Designing a minibinder against NAD(P)H dehydrogenase (quinone)

The target, an enzyme from Actinomycetota: MARALVVYESMFGNTKAIAEAIGQALAADVVEVSDAPDVLPDDVGLVVVGAPTHAFSLSRPATRQSAANQATGDLVSTGRGVREWLDTLAPLGHHVTAHAFDTRVKVGWLPGSAAKAIAKRLRALHFQVPGKPMSFHVGGTPGPLLVGEPARADAWARSILAEART

The starting binder, 70 residues long: MTLEEAERLLRELIERVKAVQRELGLEPDEDLDVPSSEAFYEKMRGYSPEEARRRFFEGRFLGELAAFLQ

Predicted structure:
Amino acid sequence: MARALVVYESMFGNTKAIAEAIGQALAADVVEVSDAPDVLPDDVGLVVVGAPTHAFSLSRPATRQSAANQATGDLVSTGRGVREWLDTLAPLGHHVTAHAFDTRVKVGWLPGSAAKAIAKRLRALHFQVPGKPMSFHVGGTPGPLLVGEPARADAWARSILAEART
Amino acid sequence: MTLEEAERLLRELIERVKAVQRELGLEPDEDLDVPSSEAFYEKMRGYSPEEARRRFFEGRFLGELAAFLQ
């Protein structure tokens, strides 16, 4: 059975918590994006990628620096972001299914989602992306996650697992 | 508001979001997610266009939302 990998970027731990819930449900390896492979191993068949939404999209060096300036301690992710990892990732040598998620404010009319940006980039890299990107919600700066969001993450991961039964 | 008004307001919102990105020193992101006109209308139908602009589309308010750096 092909291995599952969850790759995440997180500033204050909200995106990390979602990534860990997903990884637990998928029995996946969960890695912070700085430790993610630049060439996917041949035994990886499912990748789930998650990032916080910064200024309506994927983080950039300036927005990560802004998060560092706001922090009272160390950030979870202190290196590159998901944008840079996906720009660096080598062409796939085998078929891989992927899904995207983000964390963002719960404002339903507000444009901007890191998950949508991730999904677009995954498709351009020739991943099979069968589902829609998923958002998980935070209540303020710098969080926390809204009540029930880890349970939503578990349910979403179980739906991914059910679809991957081939 | 009406669906037609919501459609125009959504286009305005997208441009304001891009303006906020520029004020933060960022190039506007071509990957910007845009809700459907119908989804946007359902969230905005209880407001007039002028109410929505005043309460939610101010650059300061959008700037605060952009600073949620999870």

The site is mostly loops, including the target's F56, a greasy stretch from V105 to P111, and M11 and F12, with basic residues such as R60, K116 and R121 alongside. All structures and binding changes here are computed, not measured. Edits are always to the binder, and each trial is compared with the baseline, the best design so far.

1. Should we expect I to W at position 14, F to I at 56 and A to F at 66 to change binding? The old residues touch the target's P111, W109, and A55 and F56, respectively. The prediction worsens, and no reliable pose emerges. The added bulk may crowd the interface, so the starting design stays.

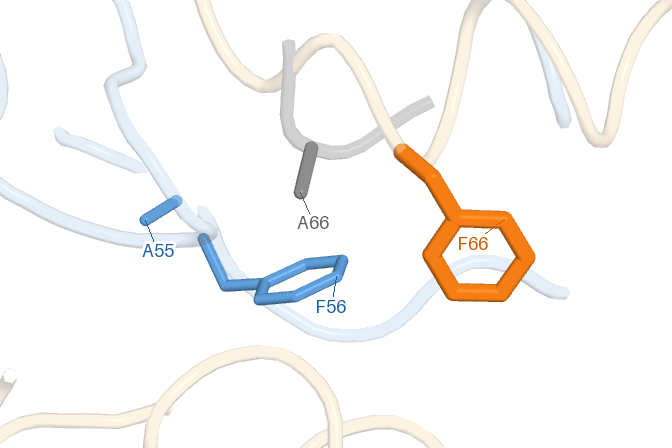
A to F at 66 beside the target's A55 and F56, with the old side chain gray, the new orange and target residues blue. These views use one predicted model apiece and draw its polar contacts as dashes; the description keeps to bonds found in a majority of the models.

2. How do I to V at 14, K to A at 43, F to R at 61 and Q to F at 70 alter the interaction? The first three touch the target's G108, W109 or P111, while Q70 meets its P52, T53, T103 and V138. Predicted binding is enhanced, and all four edits enter the baseline. Positions 14 and 61 lose steady contact, but F70 keeps backbone hydrogen bonds to the target's M11 and F12 and reaches its R104, V105 and G140. The ring may fill this partly greasy recess better.

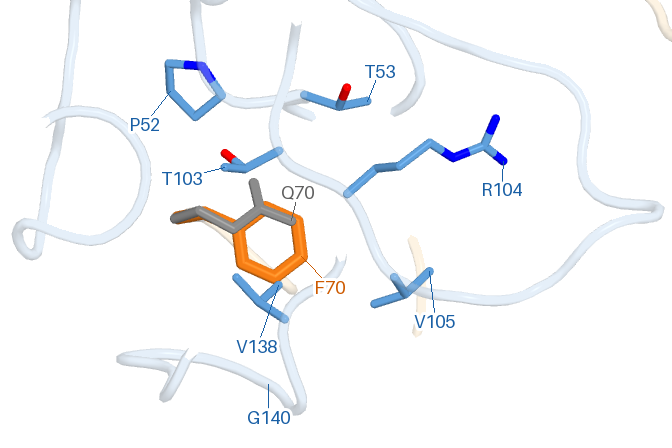
Q to F at 70 among the target's P52, T103, V105 and V138.

3. Is binding preserved, improved or reduced by V to L at 17 and D to G at 31? V17 rests on the target's F56 and P111, and D31 forms salt bridges with its K120 and R121. Reduced, in the prediction. L17 keeps the same partners but G31 loses the bridges, the likelier cost.

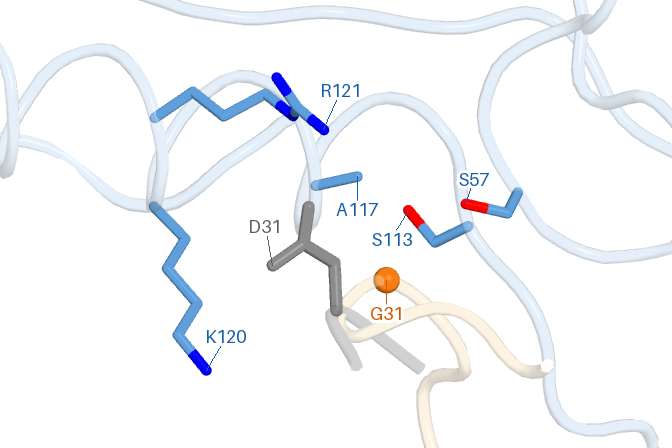
D to G at 31 near the target's K120 and R121.

4. Would A to E at 39, G to A at 59 and L to P at 69 leave binding intact? Only L69 has steady contacts, with the target's H54, S66, A67 and, through its backbone, T141. Predicted binding falls sharply, with no dependable pose. Proline lacks a backbone NH and may distort the tail, though the other edits could contribute.

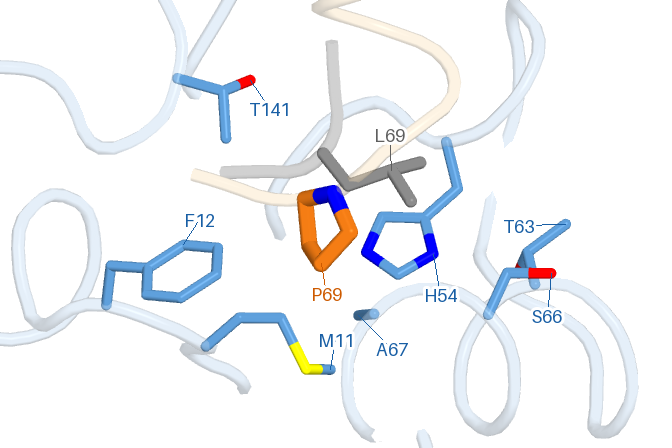
L to P at 69 near the target's H54, S66, A67 and T141.

5. What follows from Q to Y at 21, D to E at 31 and A to S at 67? Q21 hydrogen-bonds to the target's A55 backbone, D31 pairs with its K120 and R121, and A67 grazes its T141. The modelled interaction is diminished. Y21 keeps the hydrogen bond, but E31 loses the salt bridges, suggesting that reach matters as well as charge.

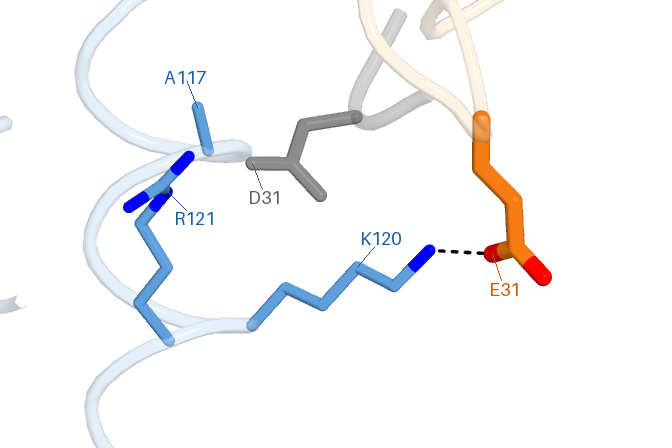
D to E at 31 beside the target's A117, K120 and R121.

6. Does binding hold, rise or fall with Q to N at 21 and E to R at 27? Q21 bonds to the target's A55, and E27's backbone to its R60. It is predicted to fall. Neither replacement holds a contact. Asparagine is probably too short, and arginine may be repelled by the target's R60.

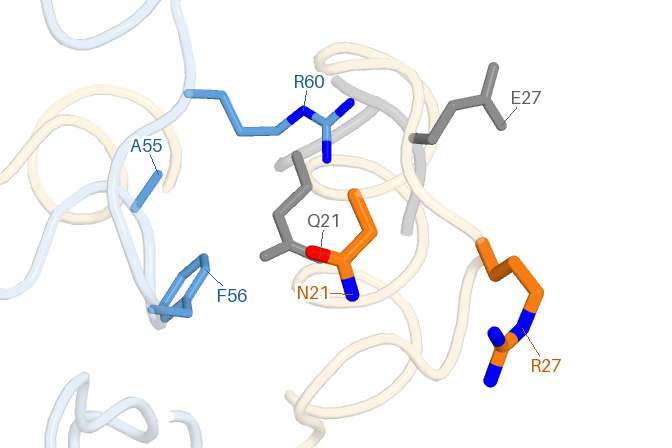
Q to N at 21 and E to R at 27, with the target's A55, F56 and R60.

7. Should A to T at 39 and L to F at 65 change binding? A39 has no steady partner, and L65 touches the target's L110. The prediction improves, and both edits are kept. T39 only brushes the target's G108, whereas F65 spans its F56, V107, W109 and L110. A broad ring seems to suit this hydrophobic patch.

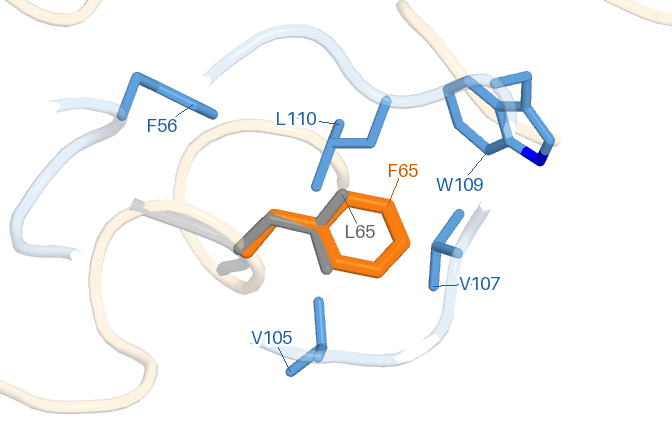
L to F at 65 among the target's F56, V107, W109 and L110.

8. What do R to P at 60, F to L at 65, L to Q at 69 and F to Q at 70 do? The binder's R60 has no steady contact, F65 covers the greasy patch, L69 meets the target's H54 and T141, and F70, in this baseline's model, only skims the target. Computed binding weakens. The binder's Q70 makes backbone bonds to the target's M11 and F12, but L65 covers less and Q69 drops the bond to the target's T141. Those losses may outweigh the gain.

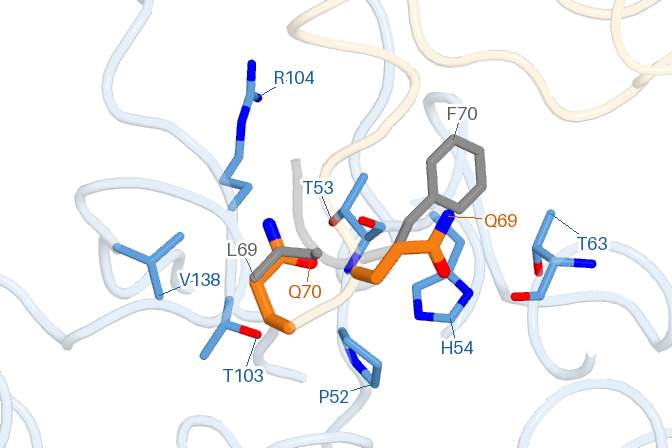
F to Q at 70 and L to Q at 69 near the target's P52, H54 and T103, with the old binder laid onto the new pose.

9. Is binding preserved, improved or reduced by D to A at 31 and A to V at 67? D31 pairs with the target's R121, and A67's backbone bonds to its T141. Reduced, the model predicts. Both links disappear, and either loss could be responsible.

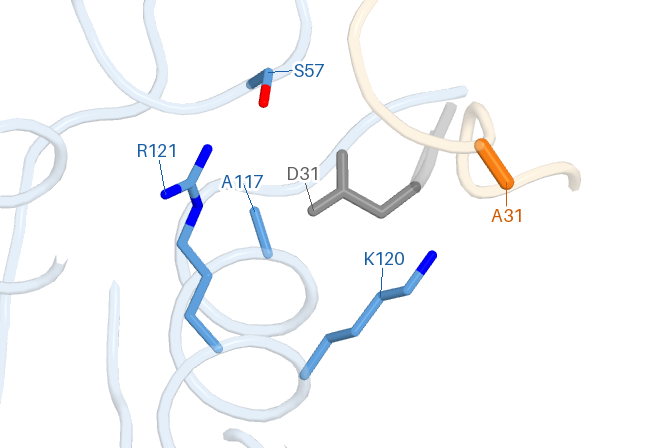
D to A at 31 near the target's K120 and R121.

10. Would L to R at 3 and E to S at 58 leave binding intact? Neither old residue steadily touches the target. Predicted binding improves, and both edits join the baseline. The new residues make no steady contact either, so the interface offers no explanation.

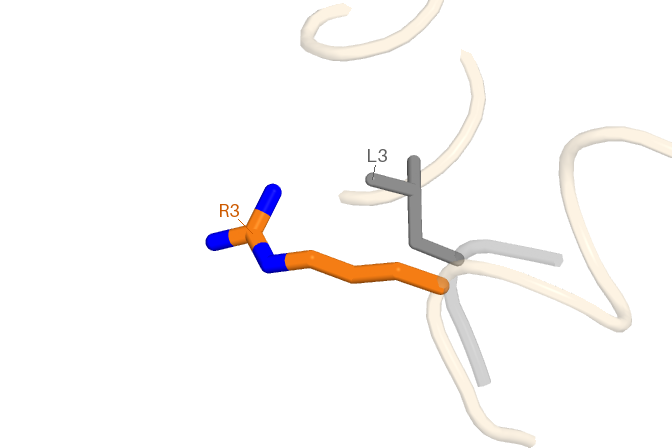
L to R at 3, with no target residue close enough to draw.

11. How do L to E at 26, D to R at 31 and L to F at 69 alter the interaction? L26 lies against the target's R60 and T63, D31 pairs with its R121, and L69 meets its H54 and T141. The predicted interaction is greatly diminished. E26 gains salt bridges to the target's R60 and R83, but R31 loses contact and F69 loses the backbone bond to its T141. A positive charge facing the target's K120 and R121 is a plausible culprit.

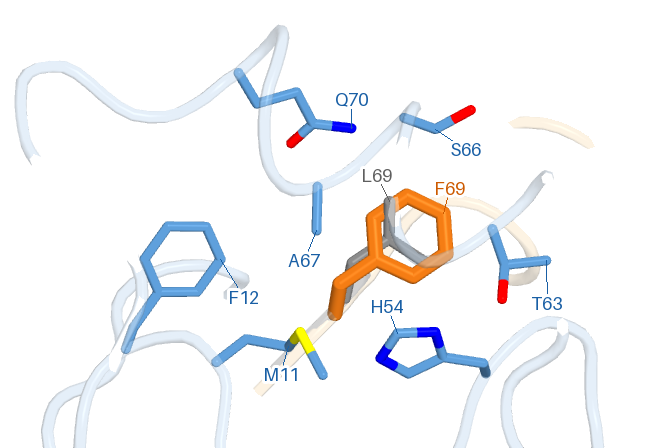
L to F at 69 among the target's H54, T63, S66 and A67.

12. Does binding hold, rise or fall with P to F at 35 and L to Y at 69? P35 sits on the target's W109 and P111, and L69 on its H54, S66 and A67. It falls steeply in the prediction. F35 makes only glancing contact. Y69 touches more of the target, yet F70 loses its bond to the target's M11, so the larger ring may displace the tail.

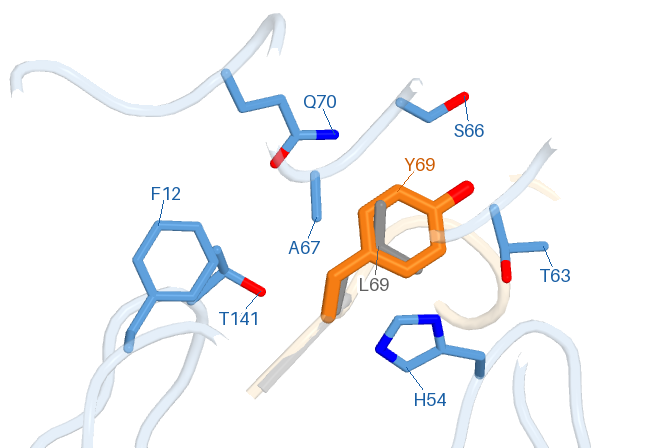
L to Y at 69 near the target's F12, H54 and T141.

13. Should L to Q at 10 and F to L at 57 change binding? L10 has no steady partner, and F57 touches the target's W109. The prediction changes for the better, and both edits carry forward. Neither new residue holds a contact, but P35 now reaches the target's L110, perhaps because the loop settles closer.

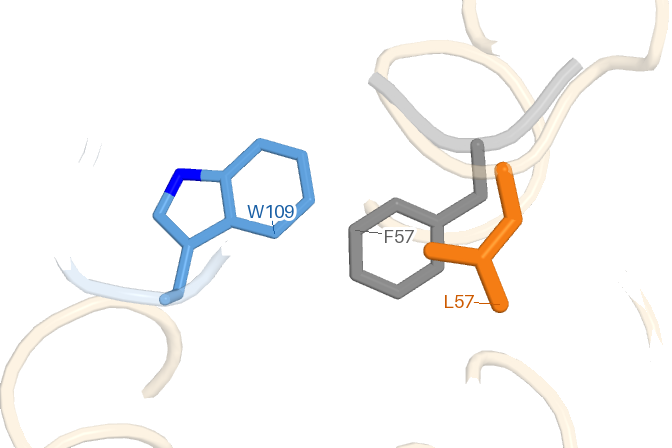
F to L at 57 beside the target's W109.

14. What follows from E to K at 27 and P to D at 35? E27's backbone bonds to the target's R60, and P35 nestles against its W109, L110 and P111. Modelled binding weakens. K27 loses its bond, and D35 trades that packing for a salt bridge with the target's K116. As with phenylalanine, proline's compact fit seems hard to replace.

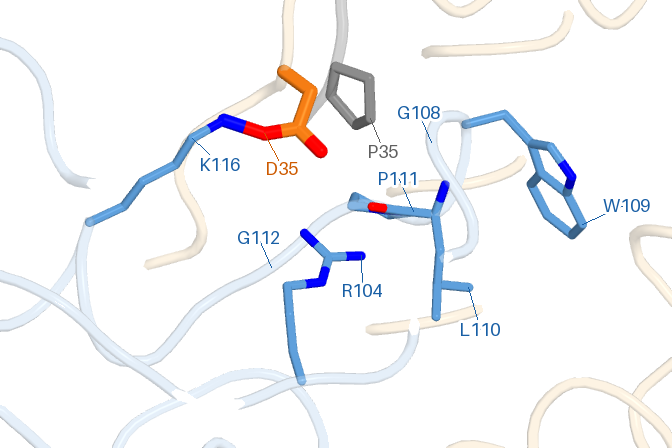
P to D at 35 near the target's W109, P111 and K116.

15. Is binding preserved, improved or reduced by F to P at 56 and F to L at 65? Both rings touch the target's W109, and F65 also covers its F56, V105, V107 and L110. Reduced, by prediction. P56 scarcely reaches the target's W109 and L65 retains only its L110. Lost packing is a likely cause, and proline may also strain its helix.

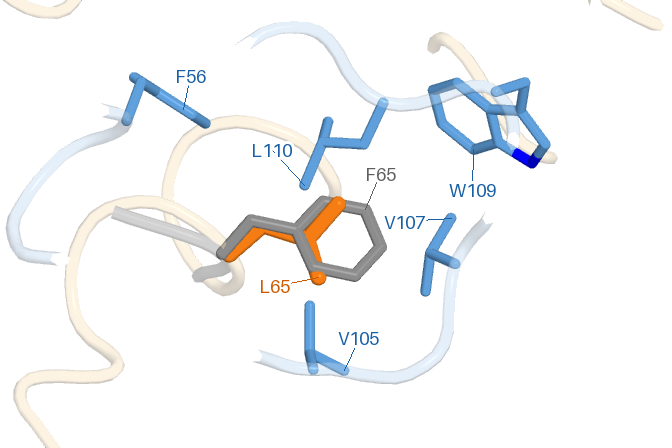
F to L at 65 with the target's F56, V107, W109 and L110.

16. Would E to R at 23, A to V at 52 and F to Y at 65 leave binding intact? Only F65 has steady contacts, across the greasy patch. Predicted binding improves, and all three edits are kept. Y65 has the same partners, R23 and V52 have none, and F70 gains the target's P52. The patch appears to accept either ring, but the source of the gain is unclear.

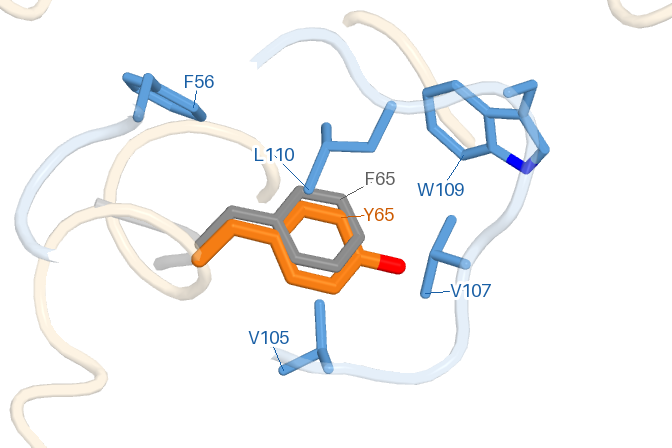
F to Y at 65 among the target's F56, V105, W109 and L110.

17. How do A to I at 67, F to S at 68 and F to I at 70 alter the interaction? A67 grazes the target's T141, F68 touches its V105, and F70 fills the recess by its T103 and V138. The computed interaction is diminished. S68 gains a hydrogen bond to the target's T141, but I70 loses its P52, V105, G140 and the bond to M11. Giving up both rings probably costs too much packing.

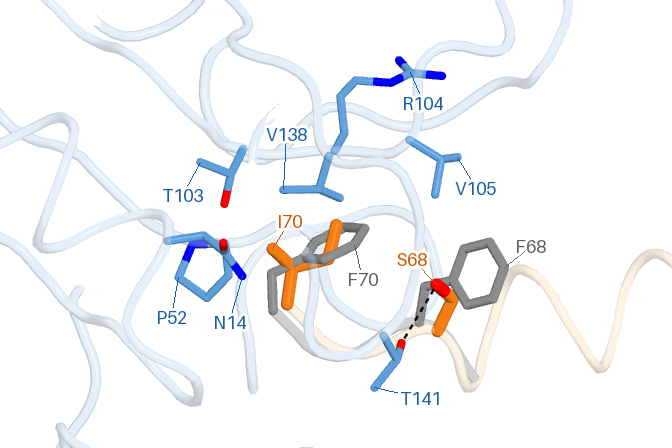
F to I at 70 and F to S at 68 near the target's T103, V105, V138 and T141.

The best design comes from trial 16, with a confidently modelled interface and far better predicted binding than the start: MTREEAERLQRELVERVKAVQRRLGLEPDEDLDVPSSETFYEAMRGYSPEEVRRRFLSGRRLGEYAAFLF

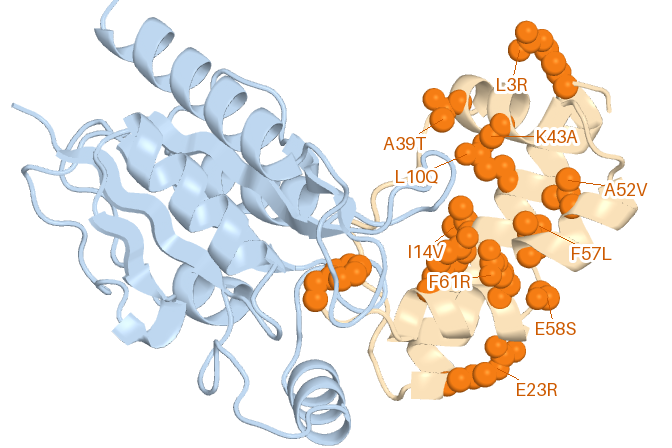
The final complex, with the target pale blue, the binder pale orange and side chains that differ from the start as orange spheres.

What does this target want? Edits always came in groups, so single positions are judged by inference. The predictions favor an aromatic ring at binder position 65, over the target's F56 and V105 to L110, and phenylalanine at 70, with its backbone bonded to the target's M11 and F12. They favor keeping the binder's P35 and F56 against the target's W109, Q21 reaching the target's A55 backbone, and leucine at 69. The binder's D29, D31 and D33 supply acids for the target's R60, R83, R121 and K116. Designs fare worse in prediction with positive charge at 27, any tested replacement at 31, larger residues at 66 or 67, or a proline or aromatic ring at 69.